Q: What is the target, and where does the binder sit on it?

A: It is a bacterial inorganic pyrophosphatase, an enzyme that splits pyrophosphate into phosphate. The site spans an acidic loop, nearby strands and the C-terminal helix. The binder, a 72-residue minibinder, faces it with its second and third helices.

Q: The target sequence is MNFEKISAGKKSPEVVNALVEIPKGSQNKYEFDKELGVIRLDRAFYSAVYSPLDYGFIPQTLSEDGDPLDILVMGNEPLVPGCLVEARPVGLLKMIDSGEPDSKVLAVQEKNPRFATIKDLEDIEKFSPHLLEEIGHYFETYKHLQGKEVKVAGWENKSAAEKEILASQERYQQDHKN

The starting binder is DILEVFIEAFEPSLRNPDIPYIFKLQRALKQQLRENERRGDDSEETKELKALYKAIRKRAKILFEKQRAARQ

This is the structural model for those sequences.
């Protein structure tokens, strides 16, 4: 699979493409290996924790940490590793991972009628009042047995997520102009 | 010496803003650190490479934000 040919989405930043690496409910840390063109198992998580949502990245983006921009996609049934899904951003998780700022987009499946009324972060809080705390707790704890510290700094709204997506697309474009 | 190679590669970005260059350097150093982690390398050289990565990341952010502001 060559994900360099997959765009961030024609309707970015309102609807983006997400490539799933870690399915909802997985204890396995899957990641895409760019050189091999496959999804590989990095390792199982050390902790008895499971990914709360489908987790992956937005293609043709570059975050401040030098990797593609991460995205969490709300759905019902787990997606398969390598699945391409259209996602509507609704929020941005801000955290500090081992002393470095890190951001993750929160989105819902665009083509899932169960989420049609979810347009912004406050709608997530109404739809599933505990979800944002569960996501935060997951990221704060999943590396704990590895001796690594993650701290959630807070949640920002849809507008913040869209701005980060656009900045990440611009970084990618600057990186690929040479 | 890997550390010296990266230090010498970083120095030009302090004088000459070149966003594609510093992004490429940031990714290359991140890849090196990832390889070191897979080997379980916790040497002083690895610790210094991590500090250098933070400096490169900060410089890249400054340059990128300045360019975005200039574009309006």
């Amino acid at each position: 699979m060559n994900f360099e040919k997959i765009s961030a989405g024609k309707k970015s930043p309102e609807v983006v493409n997400a490539l799933v690496e870690i399915p909802k409910g997985s204890q396995n840390k899957y990641e895409f290996d760019k050189e091999l063109g496959v999804i590989r198992l990095d390792r199982a998580f050390y902790s008895a924790v499971y990914s709360p949502l489908d987790y992956g990245f937005i293609p043709q983006t570059l975050s401040e940490d030098g990797d593609p921009l991460d995205i969490l996609v709300m759905g019902n049934e787990p997606l398969v590793p390598g699945c391409l899904v259209e996602a509507r951003p609704v929020g941005l998780l801000k955290m500090i991972d081992s002393g470095e700022p890190d951001s993750k987009v929160l989105a819902v499946q665009e083509k899932n009628p169960r989420f049609a009324t979810i347009k912004d972060l406050e709608d997530i809080e109404k739809f599933s009042p505990h979800l944002l705390e569960e996501i935060g707790h997951y990221f704060e704890t999943y590396k704990h047995l590895q001796g690594k510290e993650v701290k959630v700094a807070g949640w920002e709204n849809k507008s913040a997520a869209e701005k980060e997506i656009l900045a990440s697309q611009e970084r990618y474009q600057q990186d690929h102009k040479n | 010496d890997i550390l010296e190679v990266f230090i010498e590669a970083f120095e030009p970005s302090l004088r000459n803003p070149d966003i594609p260059y510093i992004f490429k350097l940031q990714r290359a150093l991140k890849q090196q650190l990832r390889e070191n982690e897979r080997r379980g390398d916790d040497s002083e050289e690895t610790k210094e490479l991590k500090a250098l990565y933070k400096a490169i990341r900060k410089r890249a952010k400054i340059l990128f934000e300045k360019q975005r502001a200039a574009r309006q």

How should I read the outcomes?

A: All structures and effects here are computed, and none has experimental confirmation. Each mutant is compared with the baseline, the best design up to that point.

Q: Would P12K, R34K and Q67M together hurt the binder's grip on the target?

A: No, they are predicted to improve it, and this mutant becomes the baseline. On helix 2, Lys34 forms a salt bridge with the target's Asp67, where arginine had no stable contact. On helix 3, the binder's Gln67 only grazed the target's Gln174, while the more hydrophobic methionine rests against both Gln174 and Glu170. Position 12, on helix 1, stays clear of the target. The credit cannot be divided among the changes.

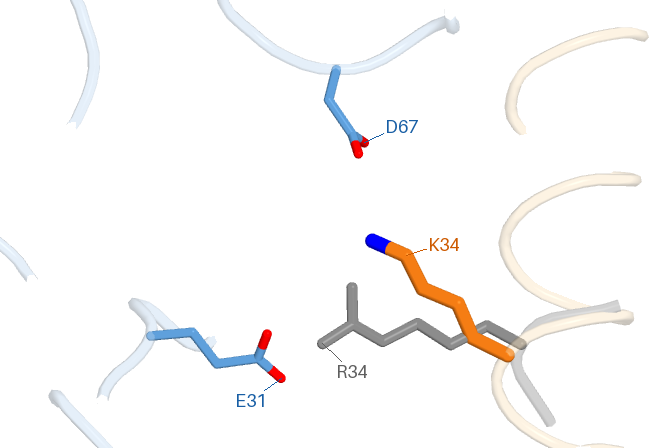
R34K is shown near the target's Glu31 and Asp67, with the old side chain gray, the new one orange and target residues blue. These views use one predicted model apiece and draw its polar contacts as dashes; the discussion ignores those that don't recur across predictions.

Q: Does R68N enhance binding?

A: No, it reduces predicted binding. Arg68 on helix 3 lies against the target's Ala167 and pairs with Glu170. Asparagine holds neither contact, probably because it is short and uncharged.

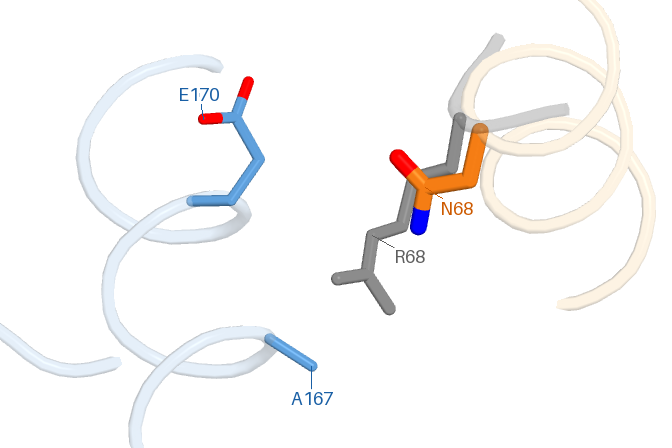
R68N is shown with the target's Ala167 and Glu170.

Q: Characterise the effect of Q26L.

A: Favourable: modelled binding improves, and Leu26 joins the baseline. This helix 2 position trades a hydrogen bond to the backbone of the target's Glu64 for packing against Gly66. Glycine leaves the backbone exposed, which may suit a nonpolar neighbour. The binder's Lys24 also gains contacts with the target's Asp175 and Lys177.

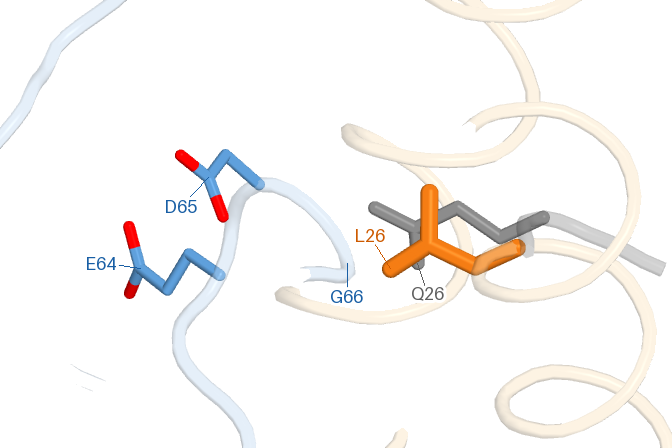
Q26L is shown with the target's Glu64, Asp65 and Gly66.

Q: Would a mutant with F23Y and E37Q bind better or worse than the baseline?

A: Worse, by prediction. Phe23 on helix 2 nestles among the target's Leu62, Arg171, Gln174 and Asp175. Tyrosine loses Gln174, and the binder's neighbouring Lys24 lets go of Asp175. Meanwhile, neutralising the binder's Glu37 removes its salt bridge to the target's Lys148. Either change could be responsible.

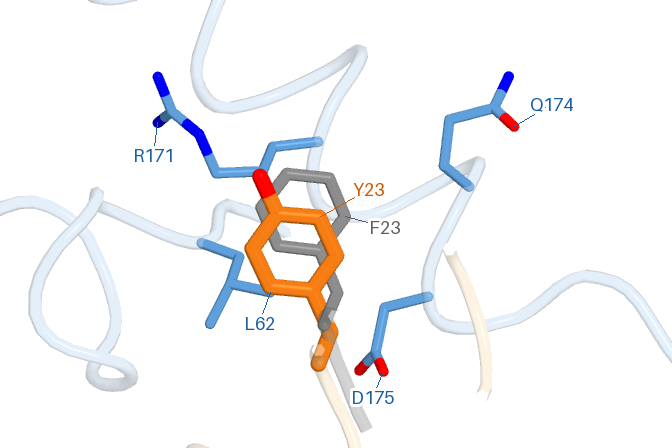
F23Y is shown with the target's Leu62, Arg171, Gln174 and Asp175.

Q: What's the effect of F23Y with K61R?

A: Negative, as modelled. Tyr23 gains a hydrogen bond to the target's Arg171, but its Gln174 contact and Lys24's hold on Asp175 disappear again. On helix 3, Arg61 keeps lysine's salt bridge to the target's Glu64 but no longer lies against it. The new hydrogen bond apparently cannot make up for the losses.

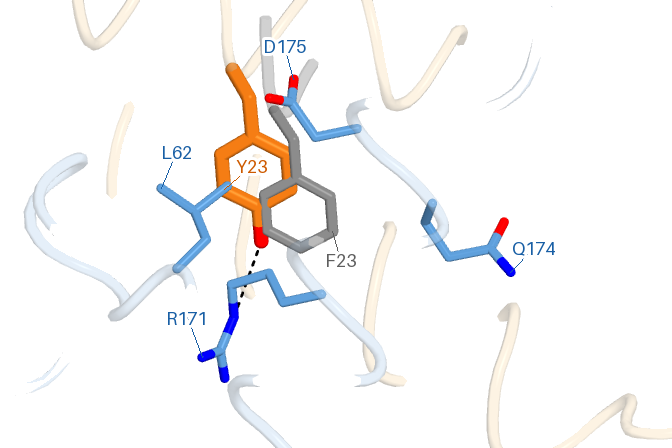
F23Y is shown among the target's Leu62, Arg171, Gln174 and Asp175.

Q: True or false: F23Y with R38K would cost the binder some binding.

A: True, binding is expected to weaken. Tyr23 once more misses the target's Gln174. At position 38 on helix 2, arginine bridges to the target's Glu31, whereas the shorter lysine only brushes Glu31 and Asp42.

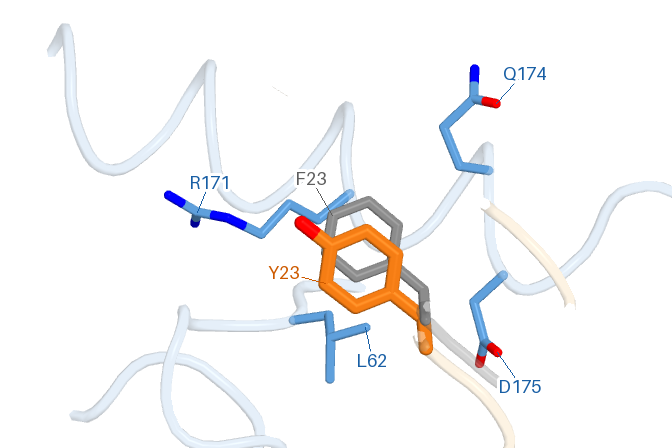
F23Y is shown beside the target's Leu62, Arg171, Gln174 and Asp175.

Q: Would P20L with Y53L hurt the binder's grip?

A: Yes, predicted binding weakens greatly. Tyr53 on helix 3 leans on the target's Asp65 and hydrogen-bonds to its backbone. Leucine has no hydroxyl and loses touch. On helix 2, Pro20 meets the target's Lys177, while Leu20 contacts Asp175 instead, perhaps displacing the binder's Lys24, which loses that partner. Both changes may contribute.

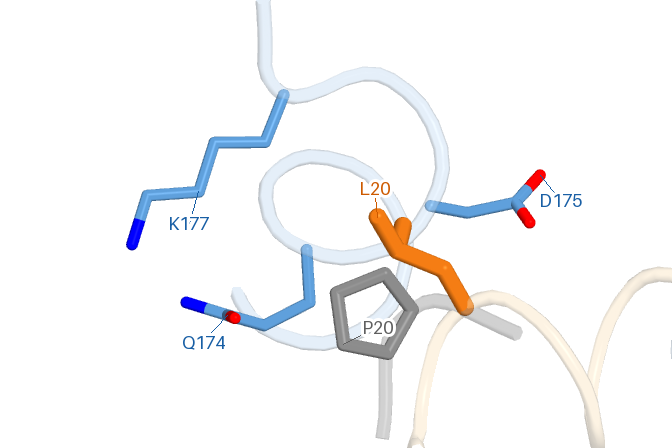
P20L is shown with the target's Gln174, Asp175 and Lys177.

Q: Does combining F23Y, K54R and K61R enhance binding?

A: No, computed binding falls. On helix 3, Arg54 and Arg61 keep the lysines' contacts with the target's Glu100 and Glu64, respectively. Tyr23 bonds to Arg171 but loses Gln174, and Lys24 releases Asp175. Tyrosine is the common factor in these weaker F23Y mutants, so its hydroxyl probably fits poorly, though it is never tried alone.

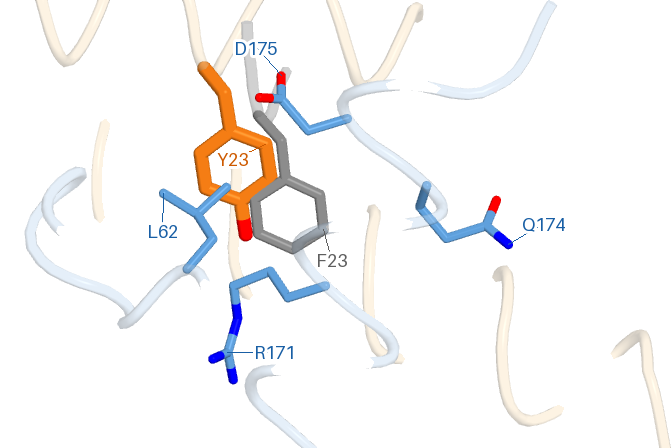
F23Y is shown against the target's Leu62, Arg171, Gln174 and Asp175.

Q: Characterise the effect of E37Q, F64L and R68Q together.

A: Strongly unfavourable: predicted binding suffers badly. Phe64 on helix 3 covers the target's Ala167, Glu170 and Arg171, but the smaller leucine reaches only Arg171. The glutamines give up the salt bridges from position 37 to the target's Lys148 and from 68 to Glu170. The binder's Phe23 also slips off Arg171 and Gln174, suggesting a wider loosening along the target helix.

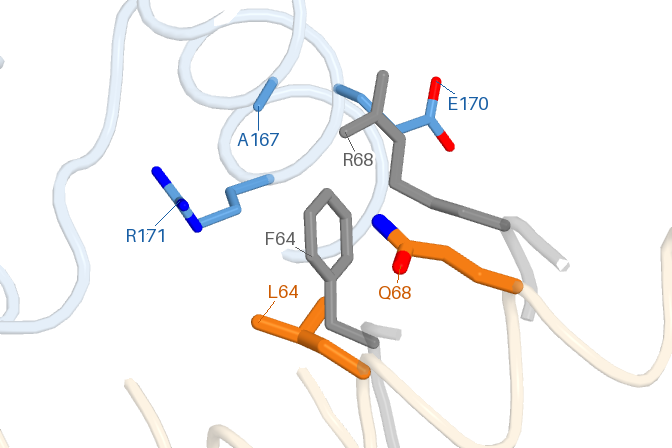
F64L and R68Q are shown with the target's Ala167, Glu170 and Arg171.

Q: Would P20S with M67S bind better or worse than the baseline?

A: Neither; the prediction is about the same, so the baseline stays. Ser20 swaps proline's contact with the target's Lys177 for a hydrogen bond to the Asp175 backbone. Ser67 gives up methionine's packing and only skims the target's Gln174. Either both positions are tolerant, or a gain offsets a loss.

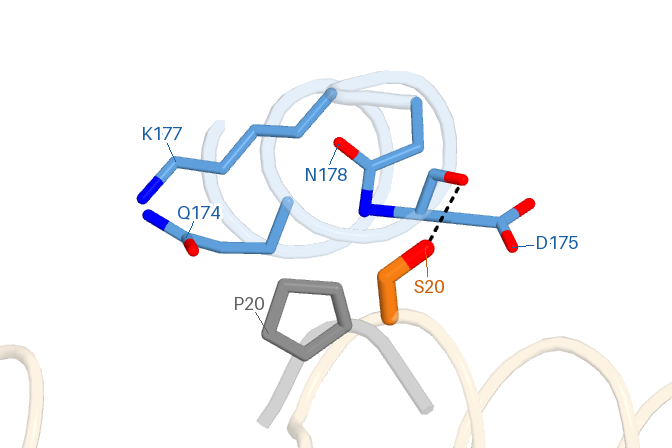
P20S is shown with the target's Gln174, Asp175, Lys177 and Asn178.

Q: What's the effect of F64Y?

A: Negative, and the predicted loss is large. Tyr64 hydrogen-bonds to the target's Glu170 and still touches Arg171, but leaves Ala167. Contacts from the binder's Pro20, Phe23 and Lys24 also drop away. This lone change suggests that accommodating the hydroxyl disturbs the fit more than its bond repays.

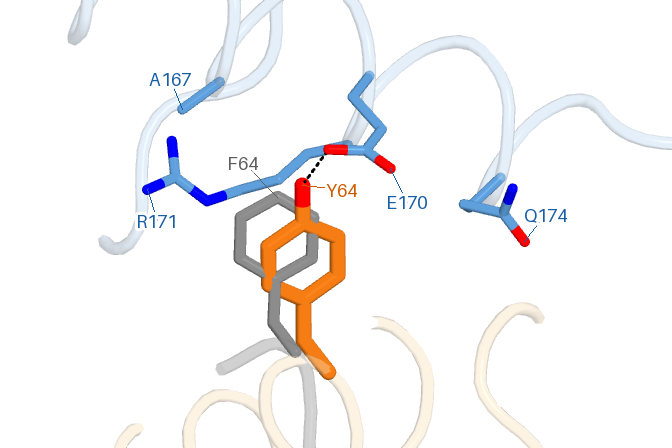
F64Y is shown with the target's Ala167, Glu170, Arg171 and Gln174.

Q: True or false: K34N with R57V would cost the binder some binding.

A: True, much of the modelled binding is lost. Arg57 on helix 3 stretches along the target's Glu64 and Asp65, pairs with Glu100 and bonds to the Pro101 backbone. Valine hardly reaches Glu64 and Asp65, and Asn34 drops the salt bridge to Asp67. Removing both positive charges from this acidic surface plausibly explains the fall.

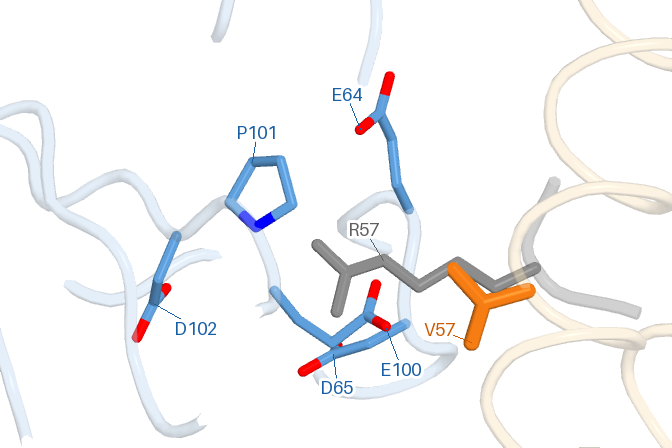
R57V is shown with the target's Glu64, Asp65, Glu100, Pro101 and Asp102.

Q: Would I19F with Y21E hurt the binder's grip?

A: No, the predicted grip improves, and both helix 2 changes enter the baseline. Ile19 touches the target's Gln174, and the broader phenylalanine adds Arg171. The binder's Phe23 loses Gln174 and gains Gly66, so that particular Gln174 contact seems dispensable. Position 21 has no lasting target contact before or after. The new ring is the likelier cause, but the changes are not separated.

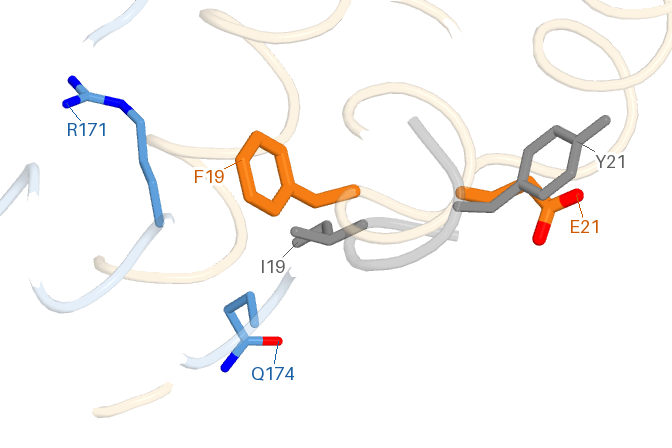
I19F and Y21E are shown with the target's Arg171 and Gln174.

Q: Does K34R enhance binding?

A: No, restoring arginine reduces predicted binding. Both side chains bridge to the target's Asp67, so the local contacts do not explain it. The binder's Arg27 loses a hydrogen bond to the target's Gly66 backbone, which may reflect a small shift.

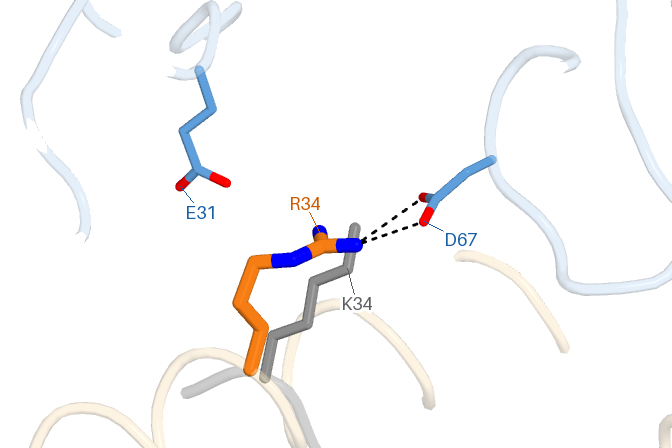
K34R is shown with the target's Glu31 and Asp67.

Q: Characterise the effect of E4A, R38K and R57K together.

A: Neutral: computed binding is about the same, and the baseline stands. Position 4 on helix 1 stays off the target. Lys38 loses the bridge to the target's Glu31, which therefore looks nonessential. Lys57 sheds arginine's contacts with Asp65 and Pro101 but still lies on Glu64 and pairs with Glu100. Set beside the valine mutant, this suggests that charge and reach matter most there.

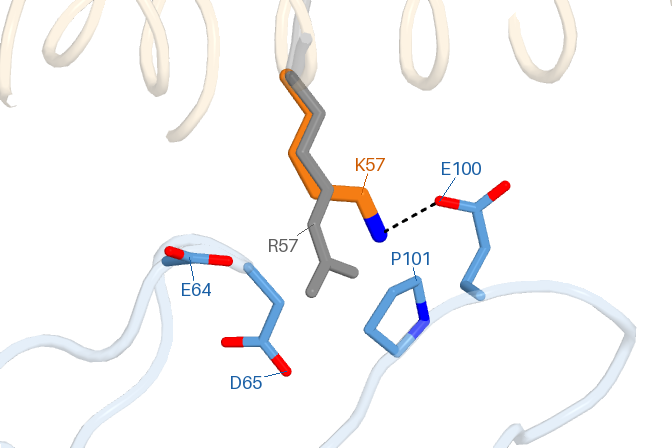
R57K is shown with the target's Glu64, Asp65, Glu100 and Pro101.

Q: Which design is best overall?

A: The one carrying P12K, I19F, Y21E, Q26L, R34K and Q67M. It is predicted to bind far better than the start, with a confidently modelled interface.

Its sequence is DILEVFIEAFEKSLRNPDFPEIFKLLRALKQQLKENERRGDDSEETKELKALYKAIRKRAKILFEKMRAARQ

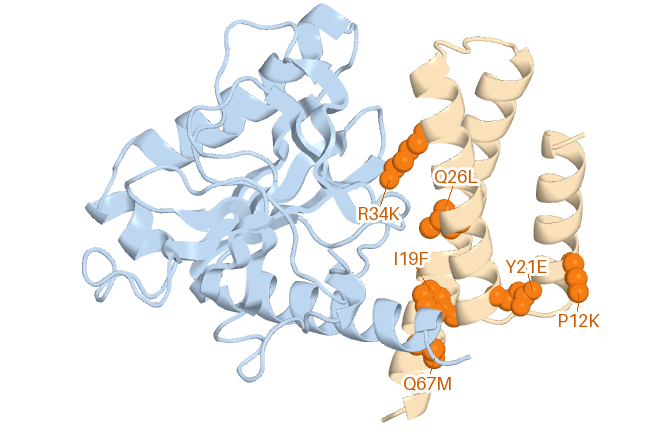
The final complex is shown with the target pale blue, the binder pale orange and side chains that differ from the start as orange spheres.

Q: What does this target want from a binder?

A: Against the target's C-terminal helix, the predictions favour phenylalanine at binder position 64, probably also at 19 and 23, and arginine at 68 to pair with Glu170. Along the acidic loop and nearby strand, they favour leucine at 26, lysine at 34 and a long positive side chain at 57. The binder's Lys24, Arg27, Lys30 and Lys61 supply further contacts with acidic residues, while Tyr53 and Glu37 look worth keeping, though they are changed only in combinations. Positions 38 and 67 seem more forgiving.

The predictions argue against tyrosine at 64 and probably 23, even when it gains a hydrogen bond, and against short, uncharged replacements for the basic residues that reach the target's Asp67, Glu100 and Glu170.